# Nanobody design against the F-type ATPase epsilon subunit

A phenylalanine on a beta strand was the only aromatic residue that the nanobody contacted on its target, the epsilon subunit of the F-type H+-transporting ATPase from Eubacteriales. All structures and binding outcomes described here came from computational prediction, and none was measured.

Target sequence: MKTFPLIISSPDGDLFRGDAGMLILRGTEGDLAIMAGHVPFVTAVVRSNCVVITDTDERKEGVIESGLLTVDADKTTVLTSALTWNK

Starting nanobody: QVQLQESGGGLVQPGGSLRLSCAASGSTEGIDIMGWYRQDPGKGRELVALIDTEGNADYAGSVKGRFTISRDNAKNTVYLEMSSLKPEDTAVYYCNAQRFLAPNIIQMFWGQGTQVTVSS

Computed backbone of the complex, before any changes:
Amino acid sequence: MKTFPLIISSPDGDLFRGDAGMLILRGTEGDLAIMAGHVPFVTAVVRSNCVVITDTDERKEGVIESGLLTVDADKTTVLTSALTWNK
Amino acid sequence: QVQLQESGGGLVQPGGSLRLSCAASGSTEGIDIMGWYRQDPGKGRELVALIDTEGNADYAGSVKGRFTISRDNAKNTVYLEMSSLKPEDTAVYYCNAQRFLAPNIIQMFWGQGTQVTVSS
Repeated sequence: MKTFPLIISSPDGDLFRGDAGMLILRGTEGDLAIMAGHVPFVTAVVRSNCVVITDTDERKEGVIESGLLTVDADKTTVLTSALTWNK
Repeated sequence: QVQLQESGGGLVQPGGSLRLSCAASGSTEGIDIMGWYRQDPGKGRELVALIDTEGNADYAGSVKGRFTISRDNAKNTVYLEMSSLKPEDTAVYYCNAQRFLAPNIIQMFWGQGTQVTVSS
């Protein structure tokens, strides 16, 4: 699986930082899957389940309260008020 | 908004056959991939089959040769013909549709699920 740099941050610090194969969350127009690529994209993130598939194929799942997803050529960034990882 | 409506689930004996259907409605322009996933209670969803607009299909190894996916682009409908059904095929089957907003950004839609139970 091709990977991309992913940063999920809150005012209290980073909630995830590393390479990911996939990011799943809900934007304003519905569920989205983000994979490695160069096409720029920006959306608001609504309260939803958030899934990260890591570079070691580990599935991390949690609830994201809100945020802003930005995809650019270098990395994917999610700025959020809160993300609570399950388990 | 895309809505997916599944039908065709039910109870069958081992060796039996079922045909699942899923019709997409709403803003259906640009749906690139349609297909099926399945889920046992307490387990994650697993891919069963996907099909693109040109009819190219991909199958999970566990169903190759027994299941056939097909698609009617004019009706925005995907079908799963299941034959030689086994007890391990028992699951909730979810219709899935994918619209590529970009090569790396996929909008995904899910149906409500339809139960398939294979038992004697």

Residues are numbered sequentially along each chain, without an antibody numbering scheme. The starting nanobody met the target through its third complementarity-determining region (CDR3). Its Leu101 and Ile105 lay against that phenylalanine, Phe41, while Ile105 also touched target Ile34 and Ala102 touched target Val39. Binder Asn104, Ile106 and Met108 formed backbone-to-backbone hydrogen bonds with target Met35, Ala33 and Asp31, respectively, an alternating pattern typical of paired strands. Binder Gln107 hydrogen-bonded to the backbone of target Glu29. Each variant was made by changing the incumbent, the best nanobody up to that point.

1. Changing asparagine 104 to alanine was predicted to impair binding. Beyond its backbone pairing, the asparagine had made a second hydrogen bond to the backbone of target Met35 and rested against the Met35, Ala36 and Gly37 loop. The variant could not be placed reliably on the target, perhaps because a methyl group cannot supply that second bond.

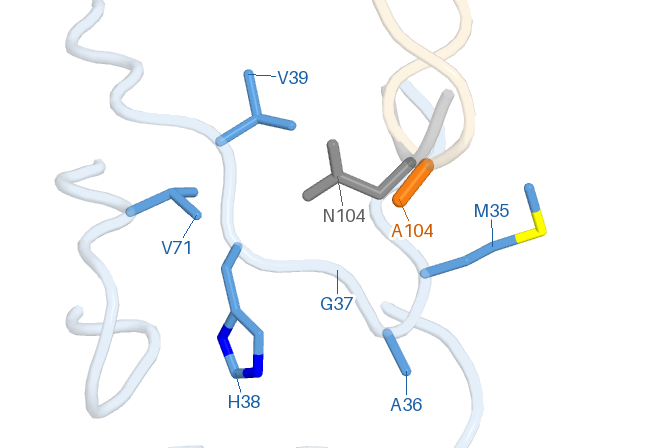
Asparagine 104 to alanine beside target Met35, Ala36 and Gly37, with the old side chain in gray, the new one in orange and the target's residues in blue. The close-ups each come from a single predicted structure, whose polar contacts are dashed; the text counts only contacts that most of the models share.

2. Asparagine 104 to arginine was also predicted to diminish binding. No dependable binding geometry emerged. Arginine can donate hydrogen bonds, but it was probably too long to reach back to the loop that asparagine had met at close range.

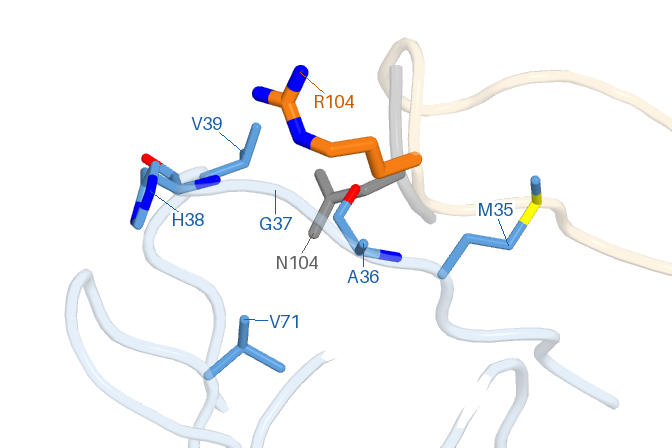
Asparagine 104 to arginine, with target Met35 through Val39 and Val71.

3. Methionine 108 to arginine was predicted to improve binding. Methionine had offered only its backbone bond to target Asp31. Arginine kept that bond, added a salt bridge to Asp31 and lay against both Asp31 and Ile24, while binder Gln107 gained contact with target Leu32. A long aliphatic stem with a positive tip plausibly suited this pairing of a hydrophobic residue and an acid. The variant became the incumbent.

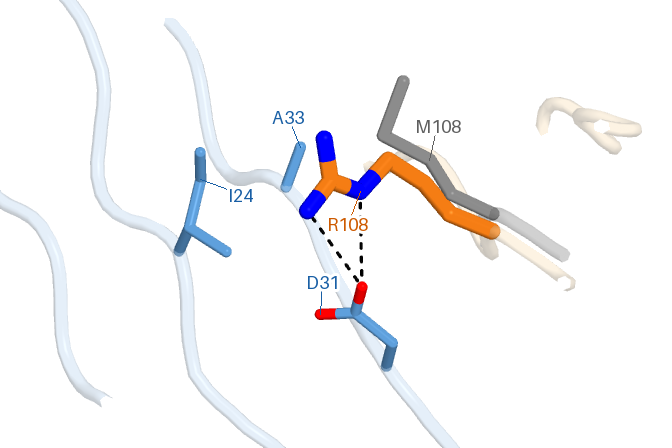
Methionine 108 to arginine, with target Ile24, Asp31 and Ala33.

4. Asparagine 104 to leucine, isoleucine 106 to asparagine and arginine 108 to alanine were together predicted to be strongly deleterious. The complex was too uncertain to read contacts from. The changes removed side chains that had met the target's Met35 loop and Asp31, and their separate costs could not be resolved.

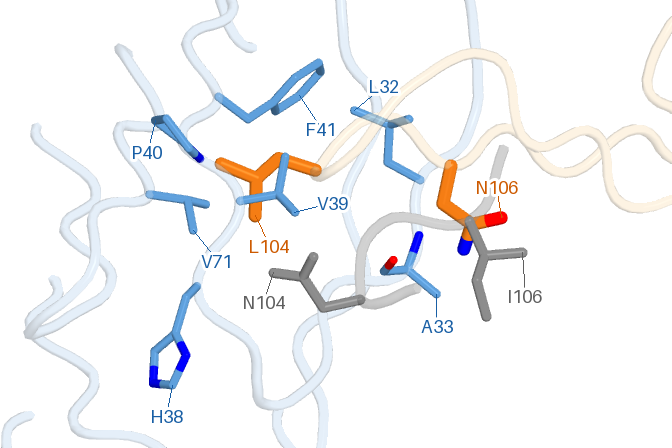
Asparagine 104 to leucine and isoleucine 106 to asparagine, overlaid on the incumbent's pose near target Ala33, His38 and Val39.

5. With asparagine 104 to leucine and isoleucine 106 to leucine, the nanobody was predicted to bind far more weakly. It lacked a reliable placement even with Arg108 retained. Both original residues had touched target Met35. Losing the amide at 104 was a plausible cause, although neither change was tested alone.

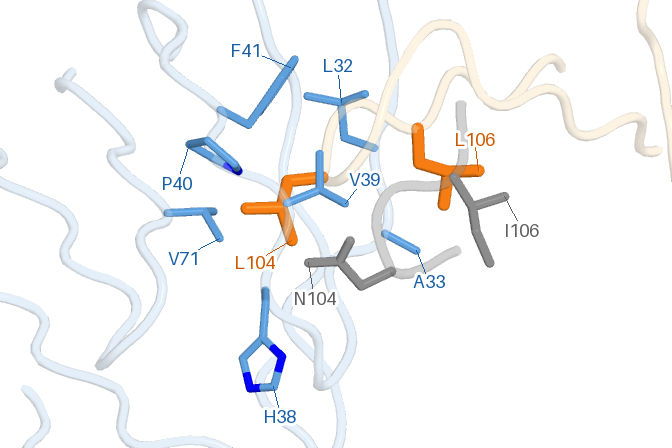
Asparagine 104 to leucine and isoleucine 106 to leucine, overlaid on the incumbent's pose near target Ala33, His38 and Val39.

6. Asparagine 56 to serine in CDR2, alanine 102 to glycine and arginine 108 to methionine were predicted to impair binding severely. No trustworthy complex resulted. Position 56 had made no lasting contact, so the likelier costs were the salt bridge to target Asp31 and the methyl group against target Val39. Glycine may also have loosened CDR3.

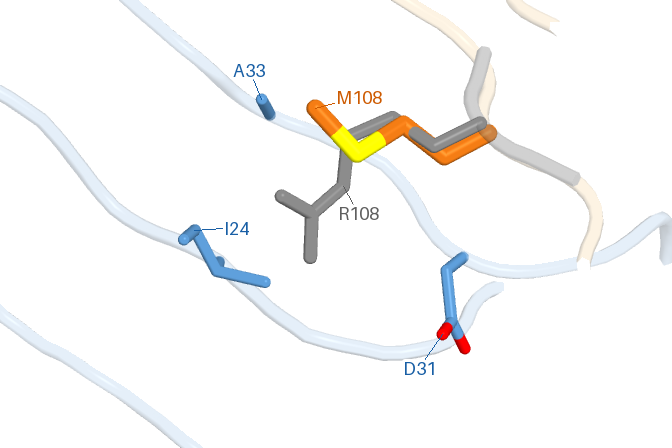
Arginine 108 to methionine, with target Ile24, Asp31 and Ala33.

7. Isoleucine 105 to tryptophan was predicted to diminish binding sharply. Isoleucine had fitted against target Ile34 and Phe41, whereas the variant found no well-defined position. Since both side chains are hydrophobic, the result suggested a limit on size or shape.

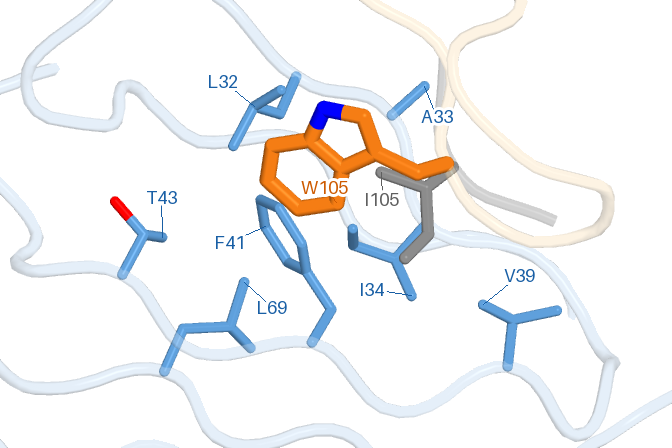
Isoleucine 105 to tryptophan, superimposed on the incumbent's pose beside target Leu32, Ile34 and Phe41.

8. The combination of leucine 101 to isoleucine, isoleucine 105 to glutamate and isoleucine 106 to leucine was predicted to be highly deleterious. Contacts with target Phe41, Ile34 and Met35 gave way to an uncertain arrangement. Burying a carboxylate among hydrophobic residues is costly, which made Glu105 a likely but unproven cause.

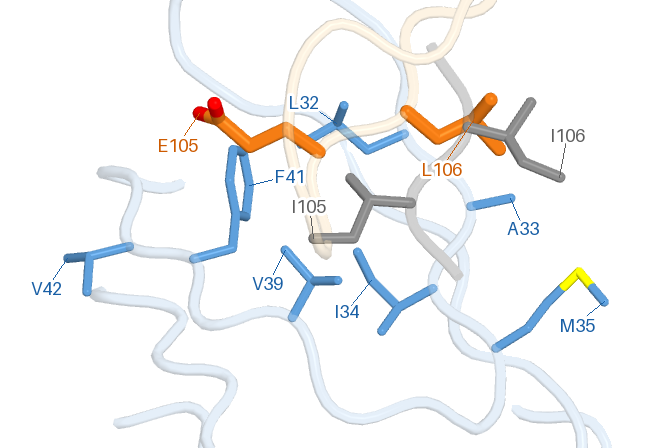
Isoleucine 105 to glutamate and isoleucine 106 to leucine, superimposed on the incumbent's pose beside target Ile34, Met35 and Phe41.

9. A variant carrying asparagine 104 to leucine, isoleucine 106 to valine and arginine 108 to histidine was predicted to bind much more weakly. Its contacts could not be assigned. Histidine, shorter and mostly uncharged, was unlikely to replace the salt bridge to target Asp31, and both side chains against target Met35 had changed as well.

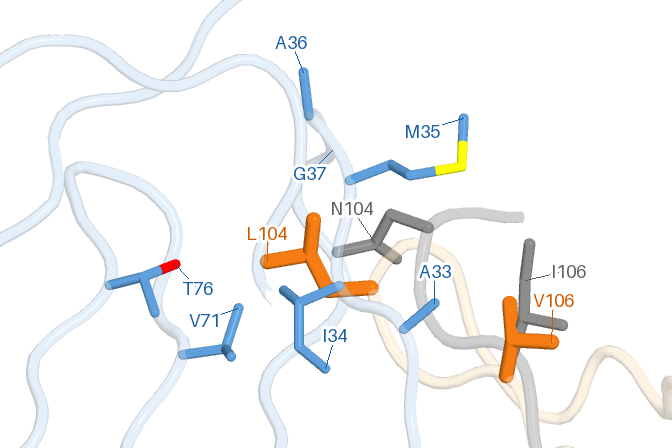
Asparagine 104 to leucine and isoleucine 106 to valine, set onto the incumbent's pose along target Ala33 through Gly37.

10. Asparagine 104 to tryptophan was predicted to impair binding greatly. The fit against target Met35, Ala36 and Gly37 was replaced by no convincing alternative. With small, charged and aromatic replacements all disfavored, this loop appeared to prefer a compact polar side chain.

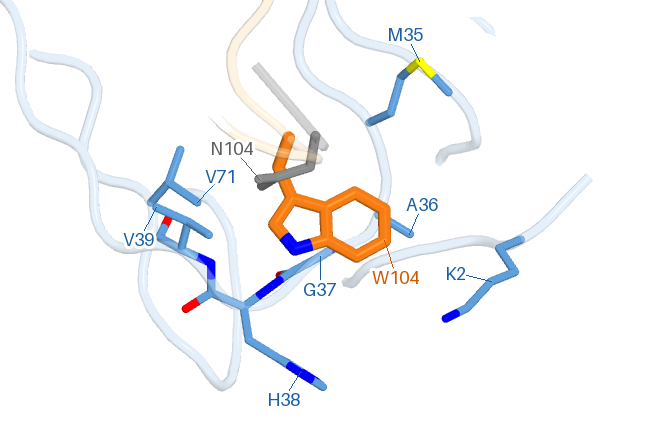
Asparagine 104 to tryptophan, set onto the incumbent's pose along target Met35 through Val39.

11. Together, leucine 101 to glutamine, isoleucine 105 to valine and arginine 108 to threonine were predicted to diminish binding markedly. The nanobody's position became uncertain. Less hydrophobic surface against target Phe41 and the missing charge opposite target Asp31 could each have contributed.

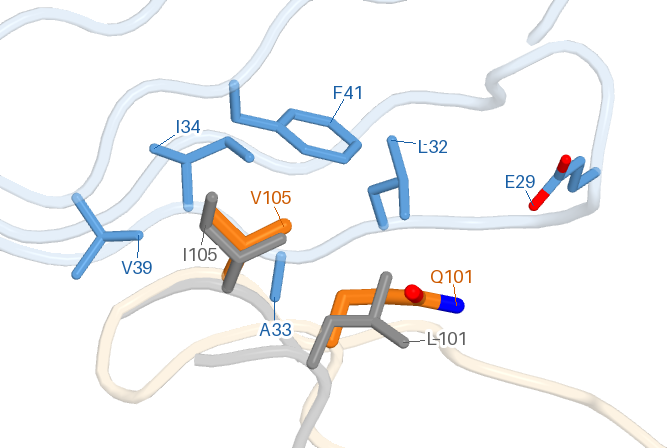
Leucine 101 to glutamine and isoleucine 105 to valine, with target Glu29, Ile34 and Phe41.

12. Leucine 101 to asparagine, isoleucine 106 to valine and arginine 108 to serine were predicted to be strongly deleterious. No reliable interface remained to inspect. Smaller or less hydrophobic side chains presumably gave up packing against target Phe41, Met35 and Ile24, along with the salt bridge.

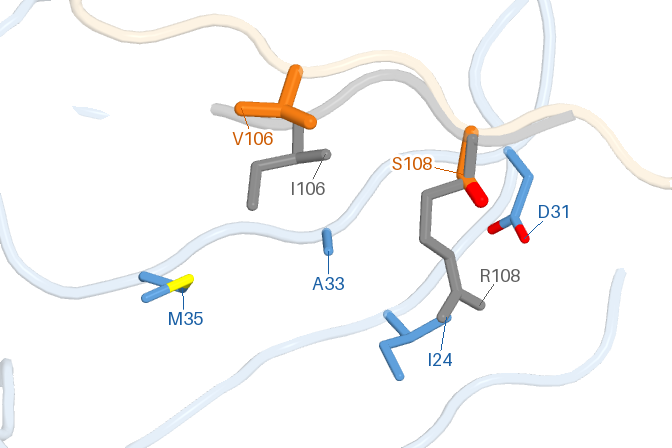
Isoleucine 106 to valine and arginine 108 to serine, overlaid on the incumbent's pose near target Ile24, Asp31 and Met35.

13. Changing the binder's glycine 30 to serine in CDR1 and glutamine 107 to leucine was predicted to boost binding. Leucine gave up the hydrogen bond to the backbone of target Glu29, but extended the packing from target Leu32 alone to Glu29, Gly30 and Leu32. Binder position 30 had no steady contact before or after, so the broader packing was the likelier explanation, though it was not isolated. Both changes entered the incumbent.

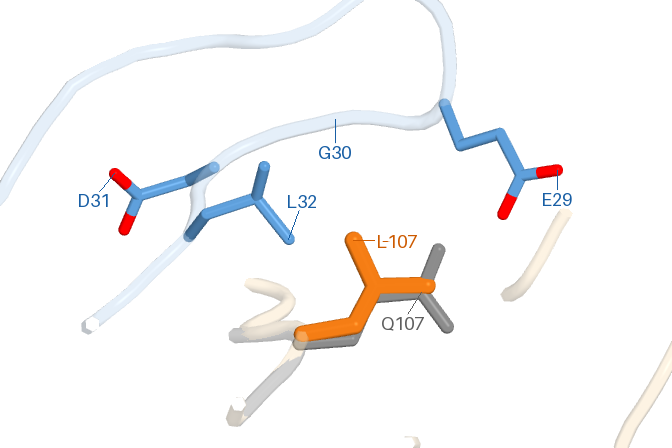
Glutamine 107 to leucine, with target Glu29 through Leu32.

14. With arginine 108 to asparagine, the nanobody was predicted to bind far more weakly. The backbone bond to target Asp31 survived, while the salt bridge and the packing against Ile24 and Asp31 disappeared. This single change indicated that backbone pairing alone did not account for arginine's value.

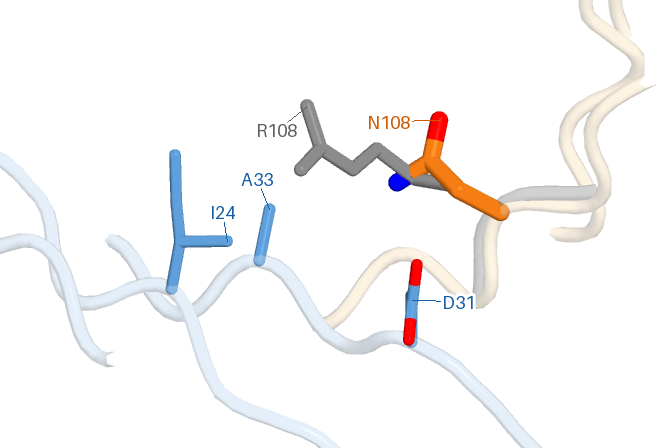
Arginine 108 to asparagine, with target Ile24, Asp31 and Ala33.

15. Leucine 101 to isoleucine, isoleucine 105 to tyrosine and isoleucine 106 to threonine were predicted to impair binding severely. The variant could not be positioned with confidence. Tyrosine may have crowded target Ile34 and Phe41, as suspected for tryptophan, while threonine offered target Met35 a more polar partner.

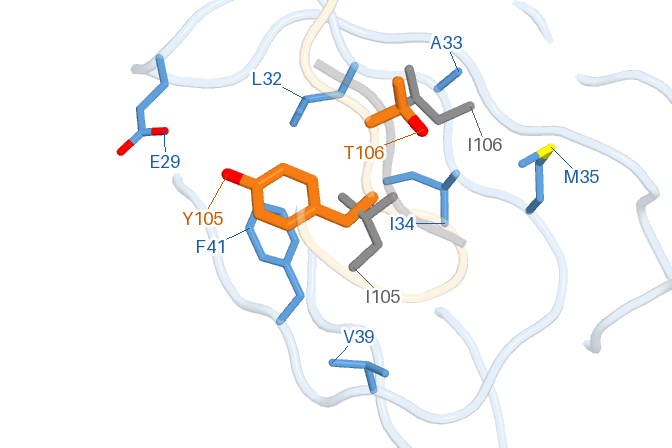
Isoleucine 105 to tyrosine and isoleucine 106 to threonine, superimposed on the incumbent's pose beside target Ile34, Met35 and Phe41.

16. Combining asparagine 104 to tyrosine, isoleucine 106 to valine and arginine 108 to tyrosine was predicted to diminish binding greatly. All three positions had paired with the target's backbone, and no dependable arrangement remained. The rings were probably poor substitutes for the amide at target Met35 and the charge at target Asp31.

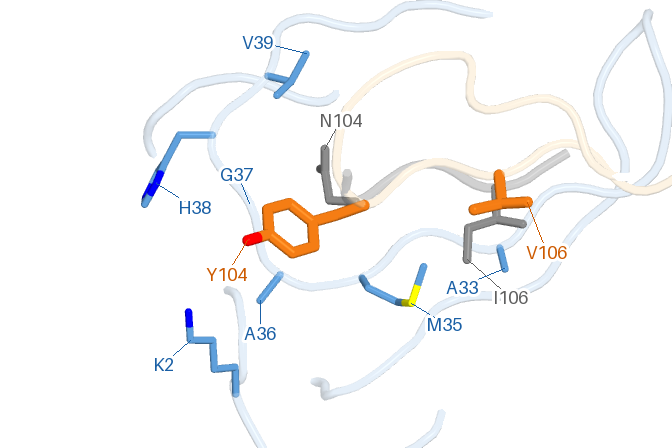
Asparagine 104 to tyrosine and isoleucine 106 to valine, with target Ala33 and Met35 through Val39.

17. Leucine 101 to isoleucine with leucine 107 to histidine was predicted to be highly deleterious. Ile101 still touched target Phe41, but His107 kept only target Leu32 and lost Glu29 and Gly30. That pointed toward position 107, although a cost from the altered branching at 101 could not be excluded.

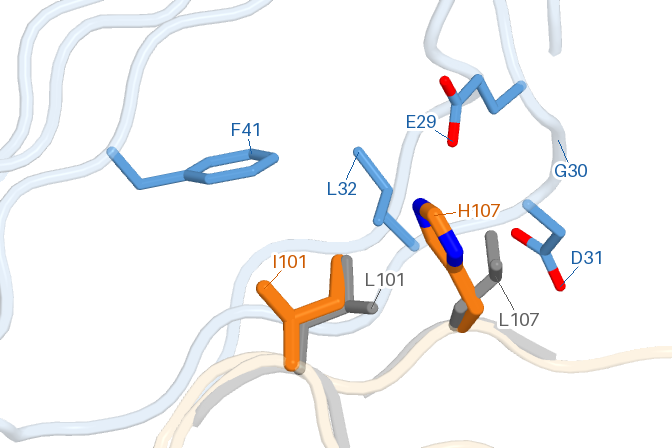
Leucine 101 to isoleucine and leucine 107 to histidine, with target Glu29, Gly30, Leu32 and Phe41.

18. Changing the binder's glutamate 29 to aspartate in CDR1, alanine 102 to glutamine and isoleucine 106 to leucine was predicted to be beneficial. Gln102 kept the contact with target Val39, reached Phe41 and hydrogen-bonded to the backbone of Pro40. Leu106 reproduced isoleucine's contacts with target Ala33 and Met35, and binder position 29 still made no steady contact. Glutamine's reach was the most visible explanation, though it was not tested separately. All three changes were kept.

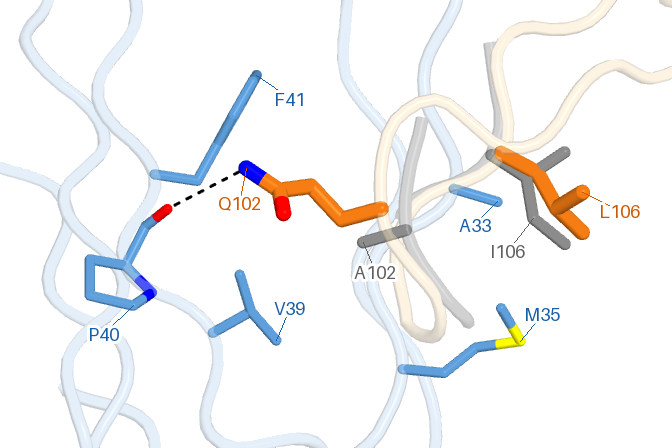
Alanine 102 to glutamine and isoleucine 106 to leucine, with target Ala33, Met35, Val39, Pro40 and Phe41.

Variant 18 was the best design overall: QVQLQESGGGLVQPGGSLRLSCAASGSTDSIDIMGWYRQDPGKGRELVALIDTEGNADYAGSVKGRFTISRDNAKNTVYLEMSSLKPEDTAVYYCNAQRFLQPNILLRFWGQGTQVTVSS

It differed from the start at Asp29, Ser30, Gln102, Leu106, Leu107 and Arg108, and was predicted to bind far more tightly, with moderate confidence in the modelled interface. In that model, Leu101 also touched target Glu29, Ile105 retained Phe41 but not Ile34, and framework Trp110 hydrogen-bonded to target Asp31.

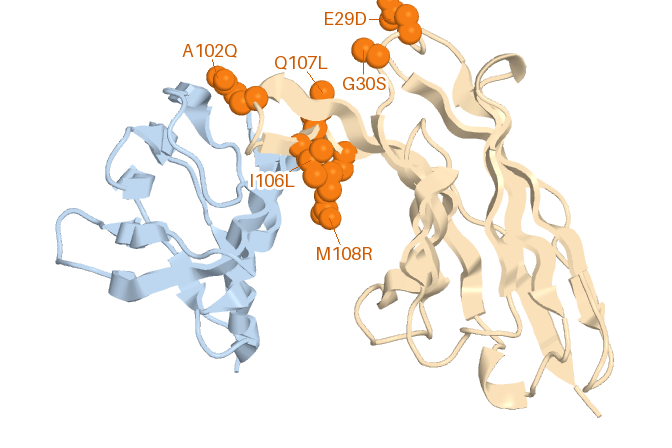
The final complex, with the target in pale blue, the nanobody in pale orange and the side chains that differ from the start as orange spheres.

For this target, the predictions favored a CDR3 whose backbone paired with Met35, Ala33 and Asp31 through binder positions 104, 106 and 108. Single changes gave the firmest preferences: asparagine at 104 against the target's loop, isoleucine over tryptophan at 105 beside target Phe41, and arginine at 108 across target Ile24 and Asp31. Combined changes more tentatively supported leucine at 101 and 107 for packing and glutamine at 102 for its bond to target Pro40, with either isoleucine or leucine at 106. The predictions disfavored replacing the amide at 104, placing bulky rings at 105 and removing the positive charge at 108. With less certainty, they also argued against an acid at 105, polar residues at 101 or 106, and histidine at 107.